User: The target is an archaeal winged helix-turn-helix transcriptional regulator.

Target sequence: MGKKMKQEEKVVEKEVRKVMVDEAILESIEKETPKMKVITLSEISDKYGIRVSTAKLILKRLEEKGLIKLVSSDRRLKIWTGTKAEAAAS

Starting minibinder: SREELEEFLKKIFDEEEFRKLEPVIPEHLKEMMEIYEKYKNGEISEEEAKDEFAEVHINYLFKR

The predicted pose of the binder on its target:
């Protein structure tokens, strides 16, 4: 009954998520986020399969370029809106 | 040296990731050498160095 031959193989010792962002993924983010009404770090991370830290950097750069605009900053959550989505609402 | 930086990058990143960094090296060599030196000095971990290199890559993509 003993099951000792099968030790814990650490099949996933670390995150499988890549550190480097694909240029195609970045282009998709840059094209899609200006049209999005609500943008969060978790949504971008999940949608594009990137680390939250990477999403944070990308959104920061997009904000600096004027493609998205920070509309809510909470200790737990930042929310941006796409500048094209905001303009279309008028 | 630049050669040492390239060998280190090939070691810590897989082939696909290194290929993304290859064009970044000549454009941001000074920054990337500084990150490598911080790692060698023990100021940052390997994982922290990878994050910093990824940041340089993102900056490169936005500036290109």
């Amino acid at each position: 009954m003993g099951k000792k031959m099968k030790q814990e193989e650490k099949v996933v010792e670390k995150e499988v998520r890549k550190v480097m962002v694909d240029e195609a993924i970045l282009e998709s983010i840059e094209k899609e986020t200006p049209k999005m009404k609500v943008i969060t770090l978790s949504e971008i991370s999940d949608k594009y399969g990137i680390r939250v830290s990477t999403a944070k950097l990308i959104l920061k750069r997009l904000e600096e370029k004027g493609l998205i605009k920070l509309v809510s900053s909470d200790r737990r959550l930042k929310i941006w809106t796409g500048t094209k989505a905001e303009a279309a609402a008028s | 040296s630049r050669e040492e930086l390239e060998e280190f990058l090939k070691k810590i990143f897989d082939e696909e990731e290194f290929r993304k960094l290859e064009p970044v090296i000549p454009e941001h060599l000074k920054e990337m050498m500084e990150i490598y030196e911080k790692y060698k000095n023990g100021e940052i971990s390997e994982e922290e160095a990878k994050d910093e290199f990824a940041e340089v890559h993102i900056n490169y993509l936005f500036k290109r």

Advisor: All structures and outcomes discussed here are computed predictions, not measurements.

User: The first candidate makes the binder edits K20F and H57N. What happens?

Advisor: Lys20 lies against target Val21 and forms a salt bridge with Asp22, while binder His57 touches target Met20 and Val21. The candidate is predicted to bind better and becomes the working design, the base for further edits. Phe20 covers target Met20, Val21 and Asp22, and Asn57 hydrogen-bonds to the target's Val21 backbone. Nonpolar burial and that bond may outweigh the lost salt bridge, though neither edit is isolated.

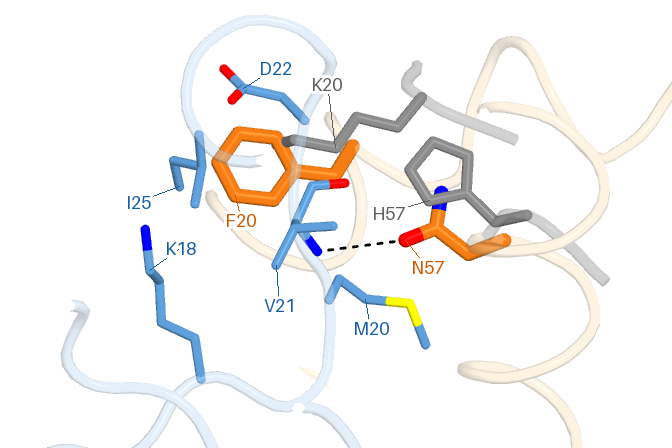
K20F and H57N, with old side chains in gray, new ones in orange, and target Lys18, Met20, Val21, Asp22 and Ile25 in blue. Only one of the repeated predictions is pictured each time, with dashes for its possible hydrogen bonds; some don't hold up in repeat predictions, and the text doesn't count them.

User: What about E16M?

Advisor: Glu16 only grazes target Lys18. The edit is expected to reduce affinity greatly, and no reliable binding arrangement emerges. So faint a contact does not explain the loss.

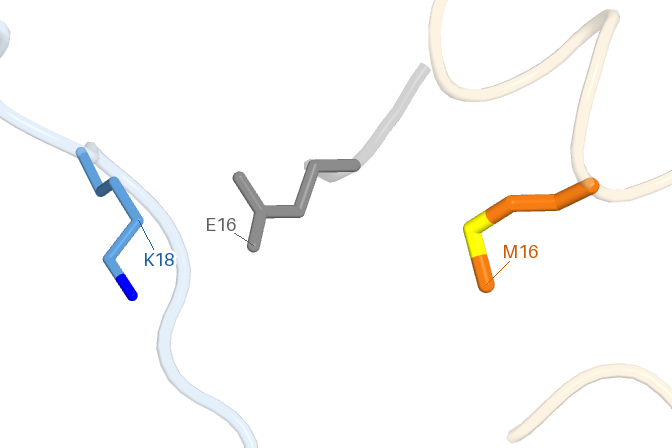
E16M, overlaid on the earlier pose beside target Lys18.

User: And F20L, E47L and I58P?

Advisor: Phe20 covers target Met20 through Asp22, Glu47 pairs with target Arg51, and binder Ile58 rests on target Leu57 and Ile58. This candidate is predicted to bind far worse. Its placement is uncertain, but proline may disrupt the binder's third helix, and leucine cannot keep the salt bridge.

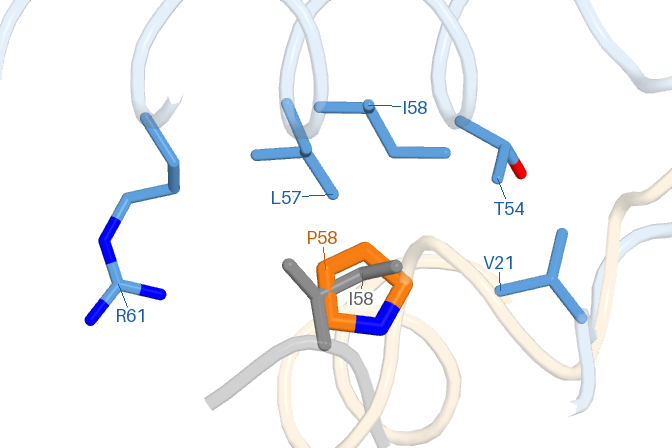
I58P, overlaid on the earlier pose near target Leu57, Ile58 and Arg61.

User: How do E17D, E47D and K50M fare?

Advisor: Glu17 touches target Lys18 and Met20 and hydrogen-bonds to the Val19 backbone. Glu47 pairs with target Arg51, whose positive charge sits near binder Lys50. Predicted binding is about unchanged, so the working design stays. Asp17 bonds to the backbone of both target Val19 and Met20, Asp47 keeps the salt bridge, and Met50 leans on target Arg51. These apparent gains may be small or offset.

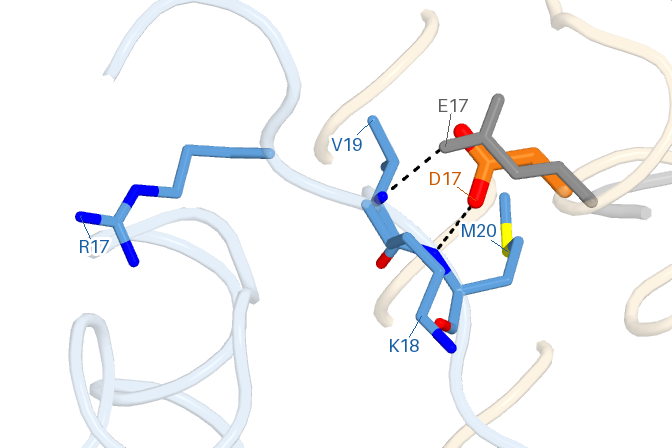
E17D beside target Arg17, Lys18, Val19 and Met20.

User: What do A54I and F62Y do?

Advisor: Ala54 touches target Val19, and Phe62 nestles among target Leu26, Arg61, Leu62 and Lys65. The candidate is much less likely to bind, by the model, and has no dependable placement. Isoleucine may crowd the interface, or tyrosine's hydroxyl may suit the leucine-lined patch poorly.

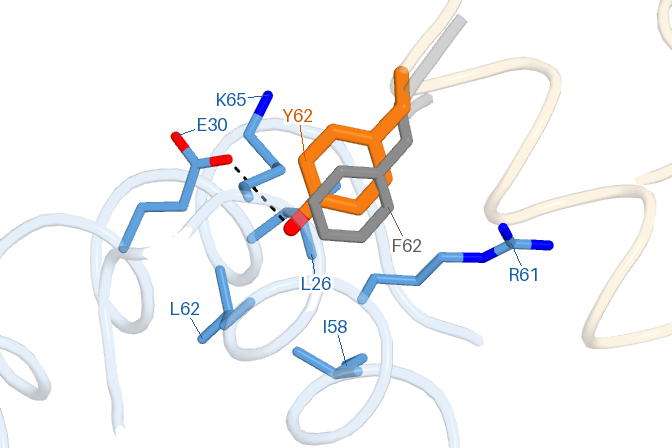
F62Y near target Leu26, Arg61, Leu62 and Lys65.

User: What if E17D comes with K40M and R64Q?

Advisor: Glu17 meets target Lys18 through Met20, while binder Lys40 and Arg64 have no lasting contact. The set is expected to enhance affinity and is carried forward. Asp17 again adds a bond to the target's Met20 backbone, and Met40 and Gln64 stay off the interface. That bond accompanies no gain in the earlier E17D candidate, so it cannot take sole credit.

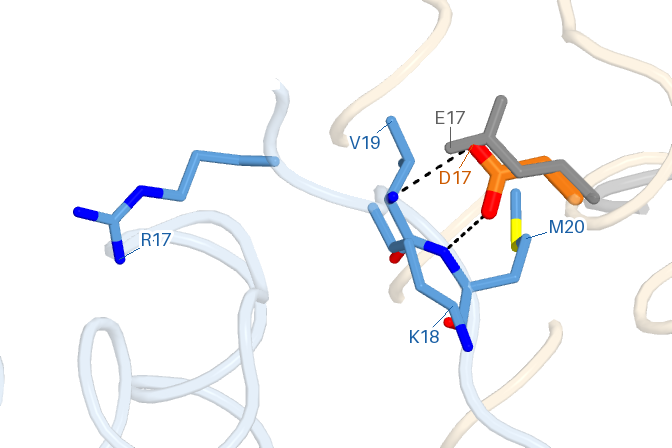
E17D alongside target Arg17 through Met20.

User: How about F20N, L21M and K50M?

Advisor: Phe20 now spans target Lys18, Met20, Val21, Asp22 and Ile25. Leu21 touches target Met20, and Lys50 meets target Val19 and Arg51. The combination is predicted to be very harmful, leaving the new contacts unresolved. Trading a broad ring for small, polar asparagine is a plausible cause, though the other edits may contribute.

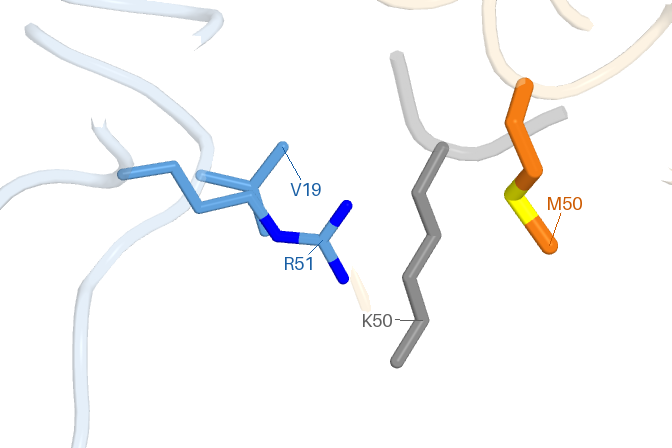
K50M, overlaid on the earlier pose beside target Val19 and Arg51.

User: What happens with E7A, H28N and A49M?

Advisor: Glu7, His28 and Ala49, one in each binder helix, have no persistent contact with the target. The candidate is predicted to bind better and becomes the working design. The replacements also stay clear, so contacts do not explain the gain.

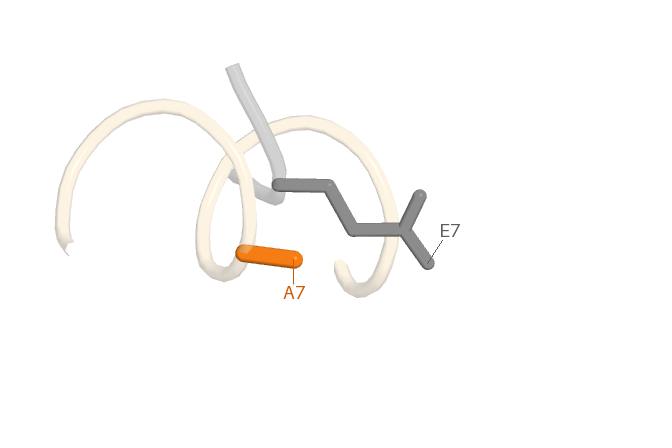
E7A, with no target residue close enough to show.

User: And E55D with F62M?

Advisor: Glu55 rests on target Leu57, and Phe62 on target Leu26, Arg61, Leu62 and Lys65. The pair is expected to reduce affinity. Asp55 keeps its contact, but Met62 loses target Leu62 and Lys65. A flexible chain probably fills this patch less fully than a ring, although the edits are not separated.

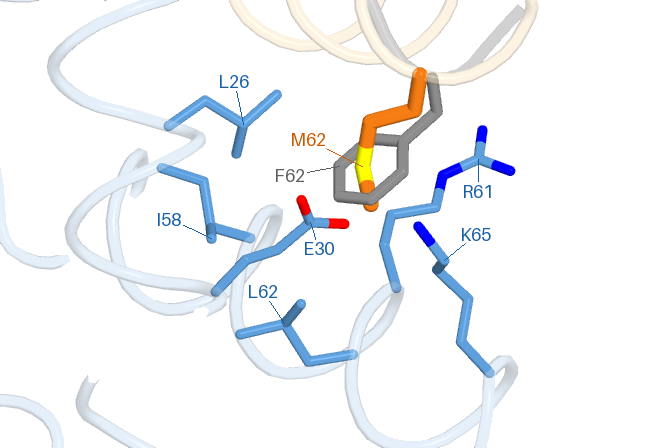
F62M near target Leu26, Arg61, Leu62 and Lys65.

User: What about D14E, E47D and E55Q?

Advisor: Asp14, in a loop, brushes target Val16, Glu47 pairs with target Arg51, and Glu55 lies on target Leu57. The candidate is predicted to bind far worse, with no trustworthy arrangement. Asp47 keeps its salt bridge in an earlier candidate, and the contacts leave this loss unexplained.

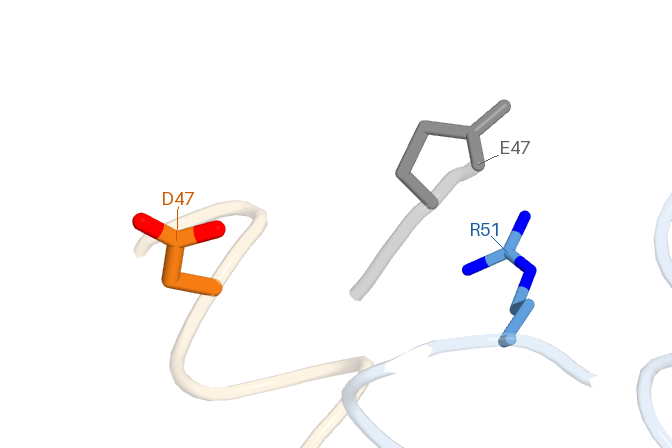
E47D, overlaid on the earlier pose beside target Arg51.

User: What does F13I do alone?

Advisor: Phe13 reaches from that loop onto target Val19 and Met20. The edit is predicted to be very harmful. Ile13 holds no lasting contact, and the binder shifts: Asp17 loses its bond to the target's Val19 backbone, while binder Met32 meets target Val16 and binder Met33 meets target Glu9 and Val12. The ring likely anchors the binder in a way that shorter, branched isoleucine cannot.

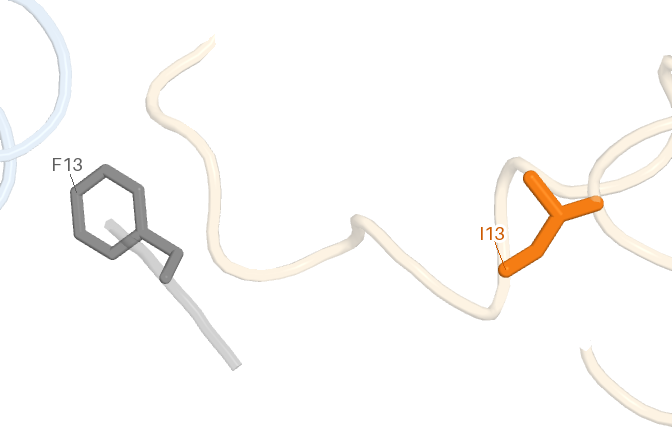
F13I, with the old binder overlaid on the new pose and no target residue close enough to show.

User: How do D17F and N59K fare?

Advisor: Asp17 hydrogen-bonds to the backbone of target Val19 and Met20, and Asn59 to target Arg61. The pair is expected to reduce affinity sharply. Phe17 touches only target Met20, and Lys59 scarcely reaches target Arg61. Lost hydrogen bonds probably matter, since a phenyl ring cannot replace them and lysine shares arginine's positive charge.

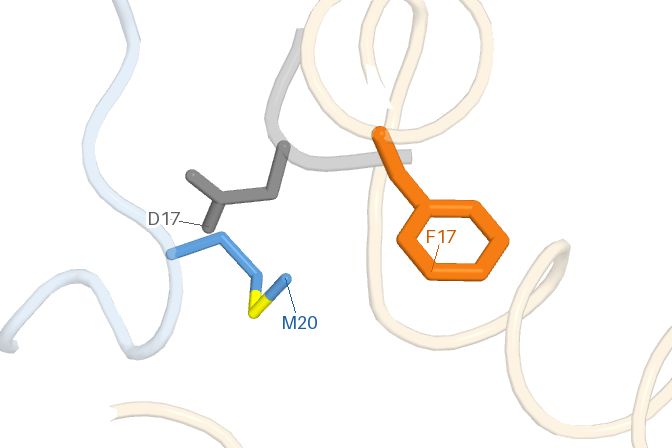
D17F beside target Met20, with the old binder overlaid on the new pose.

User: And D14S?

Advisor: Asp14 only skims target Val16. The candidate is more likely to bind, by the model, and becomes the working design. Ser14 has no regular target contact to explain this, though it may suit the loop better.

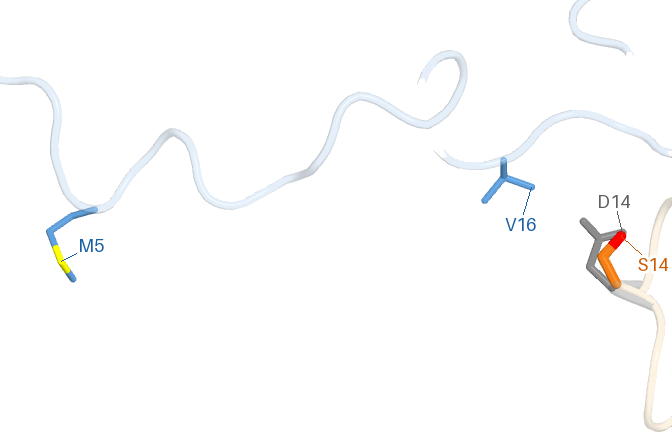
D14S near target Met5 and Val16.

User: What happens with L21S, K50W and L61K?

Advisor: Leu21 touches target Met20, Lys50 meets target Val19 and Arg51, and Leu61 lies across target Val21, Asp22, Glu23 and Leu26. The candidate is predicted to bind far worse and cannot be placed reliably. Losing the leucines may strip away nonpolar packing, and tryptophan may be too bulky.

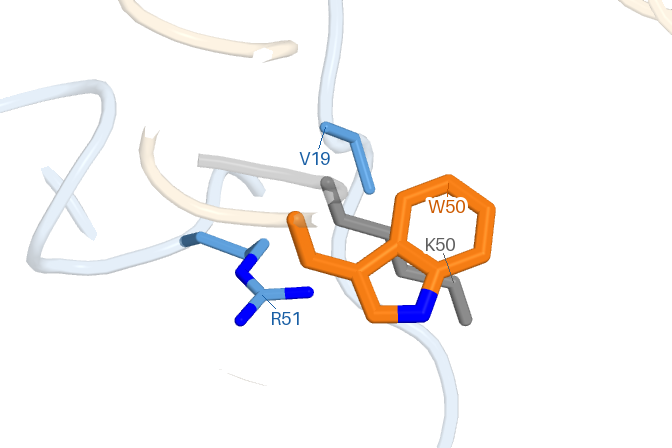
K50W, overlaid on the earlier pose beside target Val19 and Arg51.

User: How about E4M and K11Q?

Advisor: Glu4 and Lys11 sit in the binder's first helix, off the interface. The edits are predicted to be helpful and join the working design. Neither new residue engages the target steadily, so the contacts offer no reason.

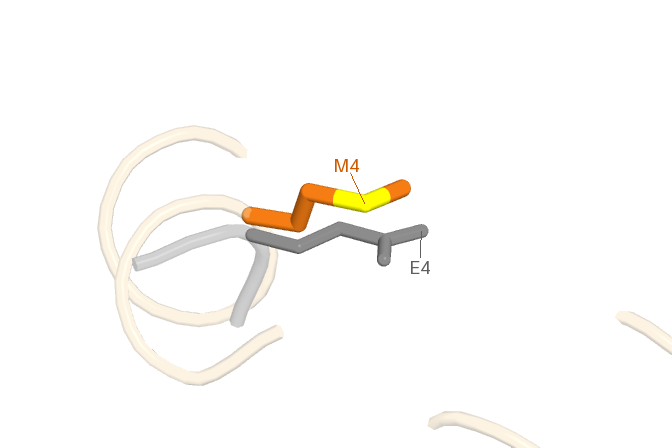
E4M, with no target residue near enough to draw.

User: What about F20V, A54W and F62Y?

Advisor: Phe20 covers target Met20 through Asp22 plus Ile25, Ala54 grazes target Val19, Met20, Thr54 and Leu57, and Phe62 fills the patch around target Leu26 and Leu62. The candidate is far less likely to bind, by the model, and its contacts are uncertain. Valine may cover too little and tryptophan may not fit, while tyrosine's share is unknown.

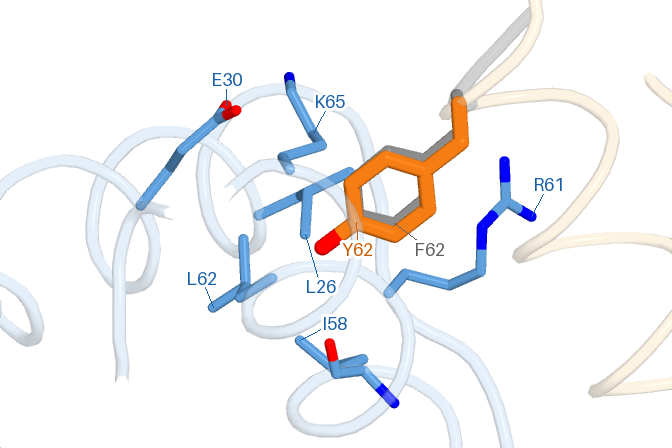
F62Y, overlaid on the earlier pose near target Leu26, Arg61, Leu62 and Lys65.

User: And A54L alone?

Advisor: Ala54, in the third helix, lightly touches target Val19, Met20, Thr54 and Leu57. The edit is expected to reduce affinity greatly, and no clear arrangement emerges. Together with the isoleucine and tryptophan candidates, this suggests there is room only for a small side chain.

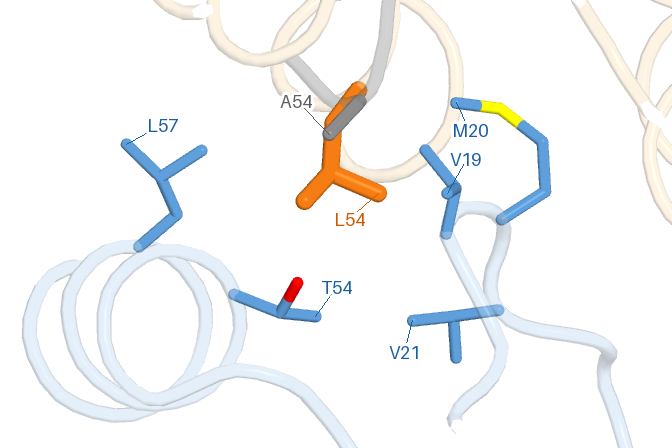
A54L among target Val19, Met20, Val21, Thr54 and Leu57.

User: Which design is best overall?

Advisor: The working design carrying E4M, E7A, K11Q, D14S, E17D, K20F, H28N, K40M, A49M, H57N and R64Q is predicted to bind far better than the start, with a confidently modelled interface.

Final sequence: SREMLEAFLKQIFSEEDFRFLEPVIPENLKEMMEIYEKYMNGEISEEEMKDEFAEVNINYLFKQ

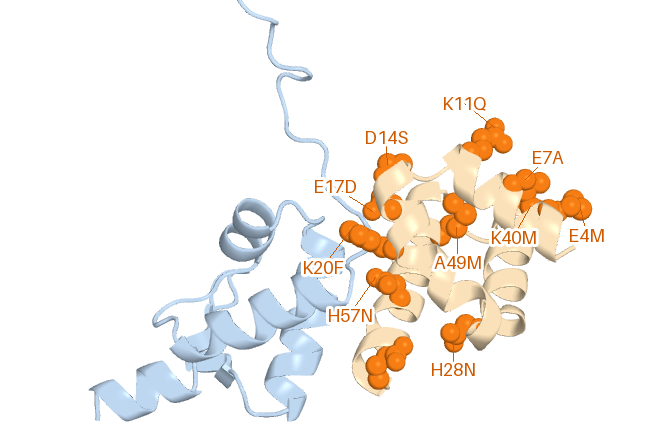
The final complex, with the target pale blue, the binder pale orange and the changed side chains as orange spheres.

User: What does this target want from a binder?

Advisor: The predictions favor nonpolar cover for the target's loop around Val19 and Met20, from binder Phe13, Phe20 and Leu21, with short polar side chains, Asp17 and Asn57, bonding to its backbone. Binder Ile58, Leu61 and Phe62 supply hydrophobic bulk against target Leu26, Leu57, Ile58 and Leu62. Acidic Glu47 and Asp51 pair with target Arg51, and Asn59 hydrogen-bonds to target Arg61.

Single edits support keeping binder Phe13, Glu16 and a small Ala54, and choosing Ser14. With less certainty, because the edits come in groups, the predictions disfavor shrinking the rings at 20 and 62, replacing interface leucines with polar residues, giving up the hydrogen bonds at 17 and 59, and putting proline in the third helix. Several predicted gains come from positions off the interface, so those are worth varying too.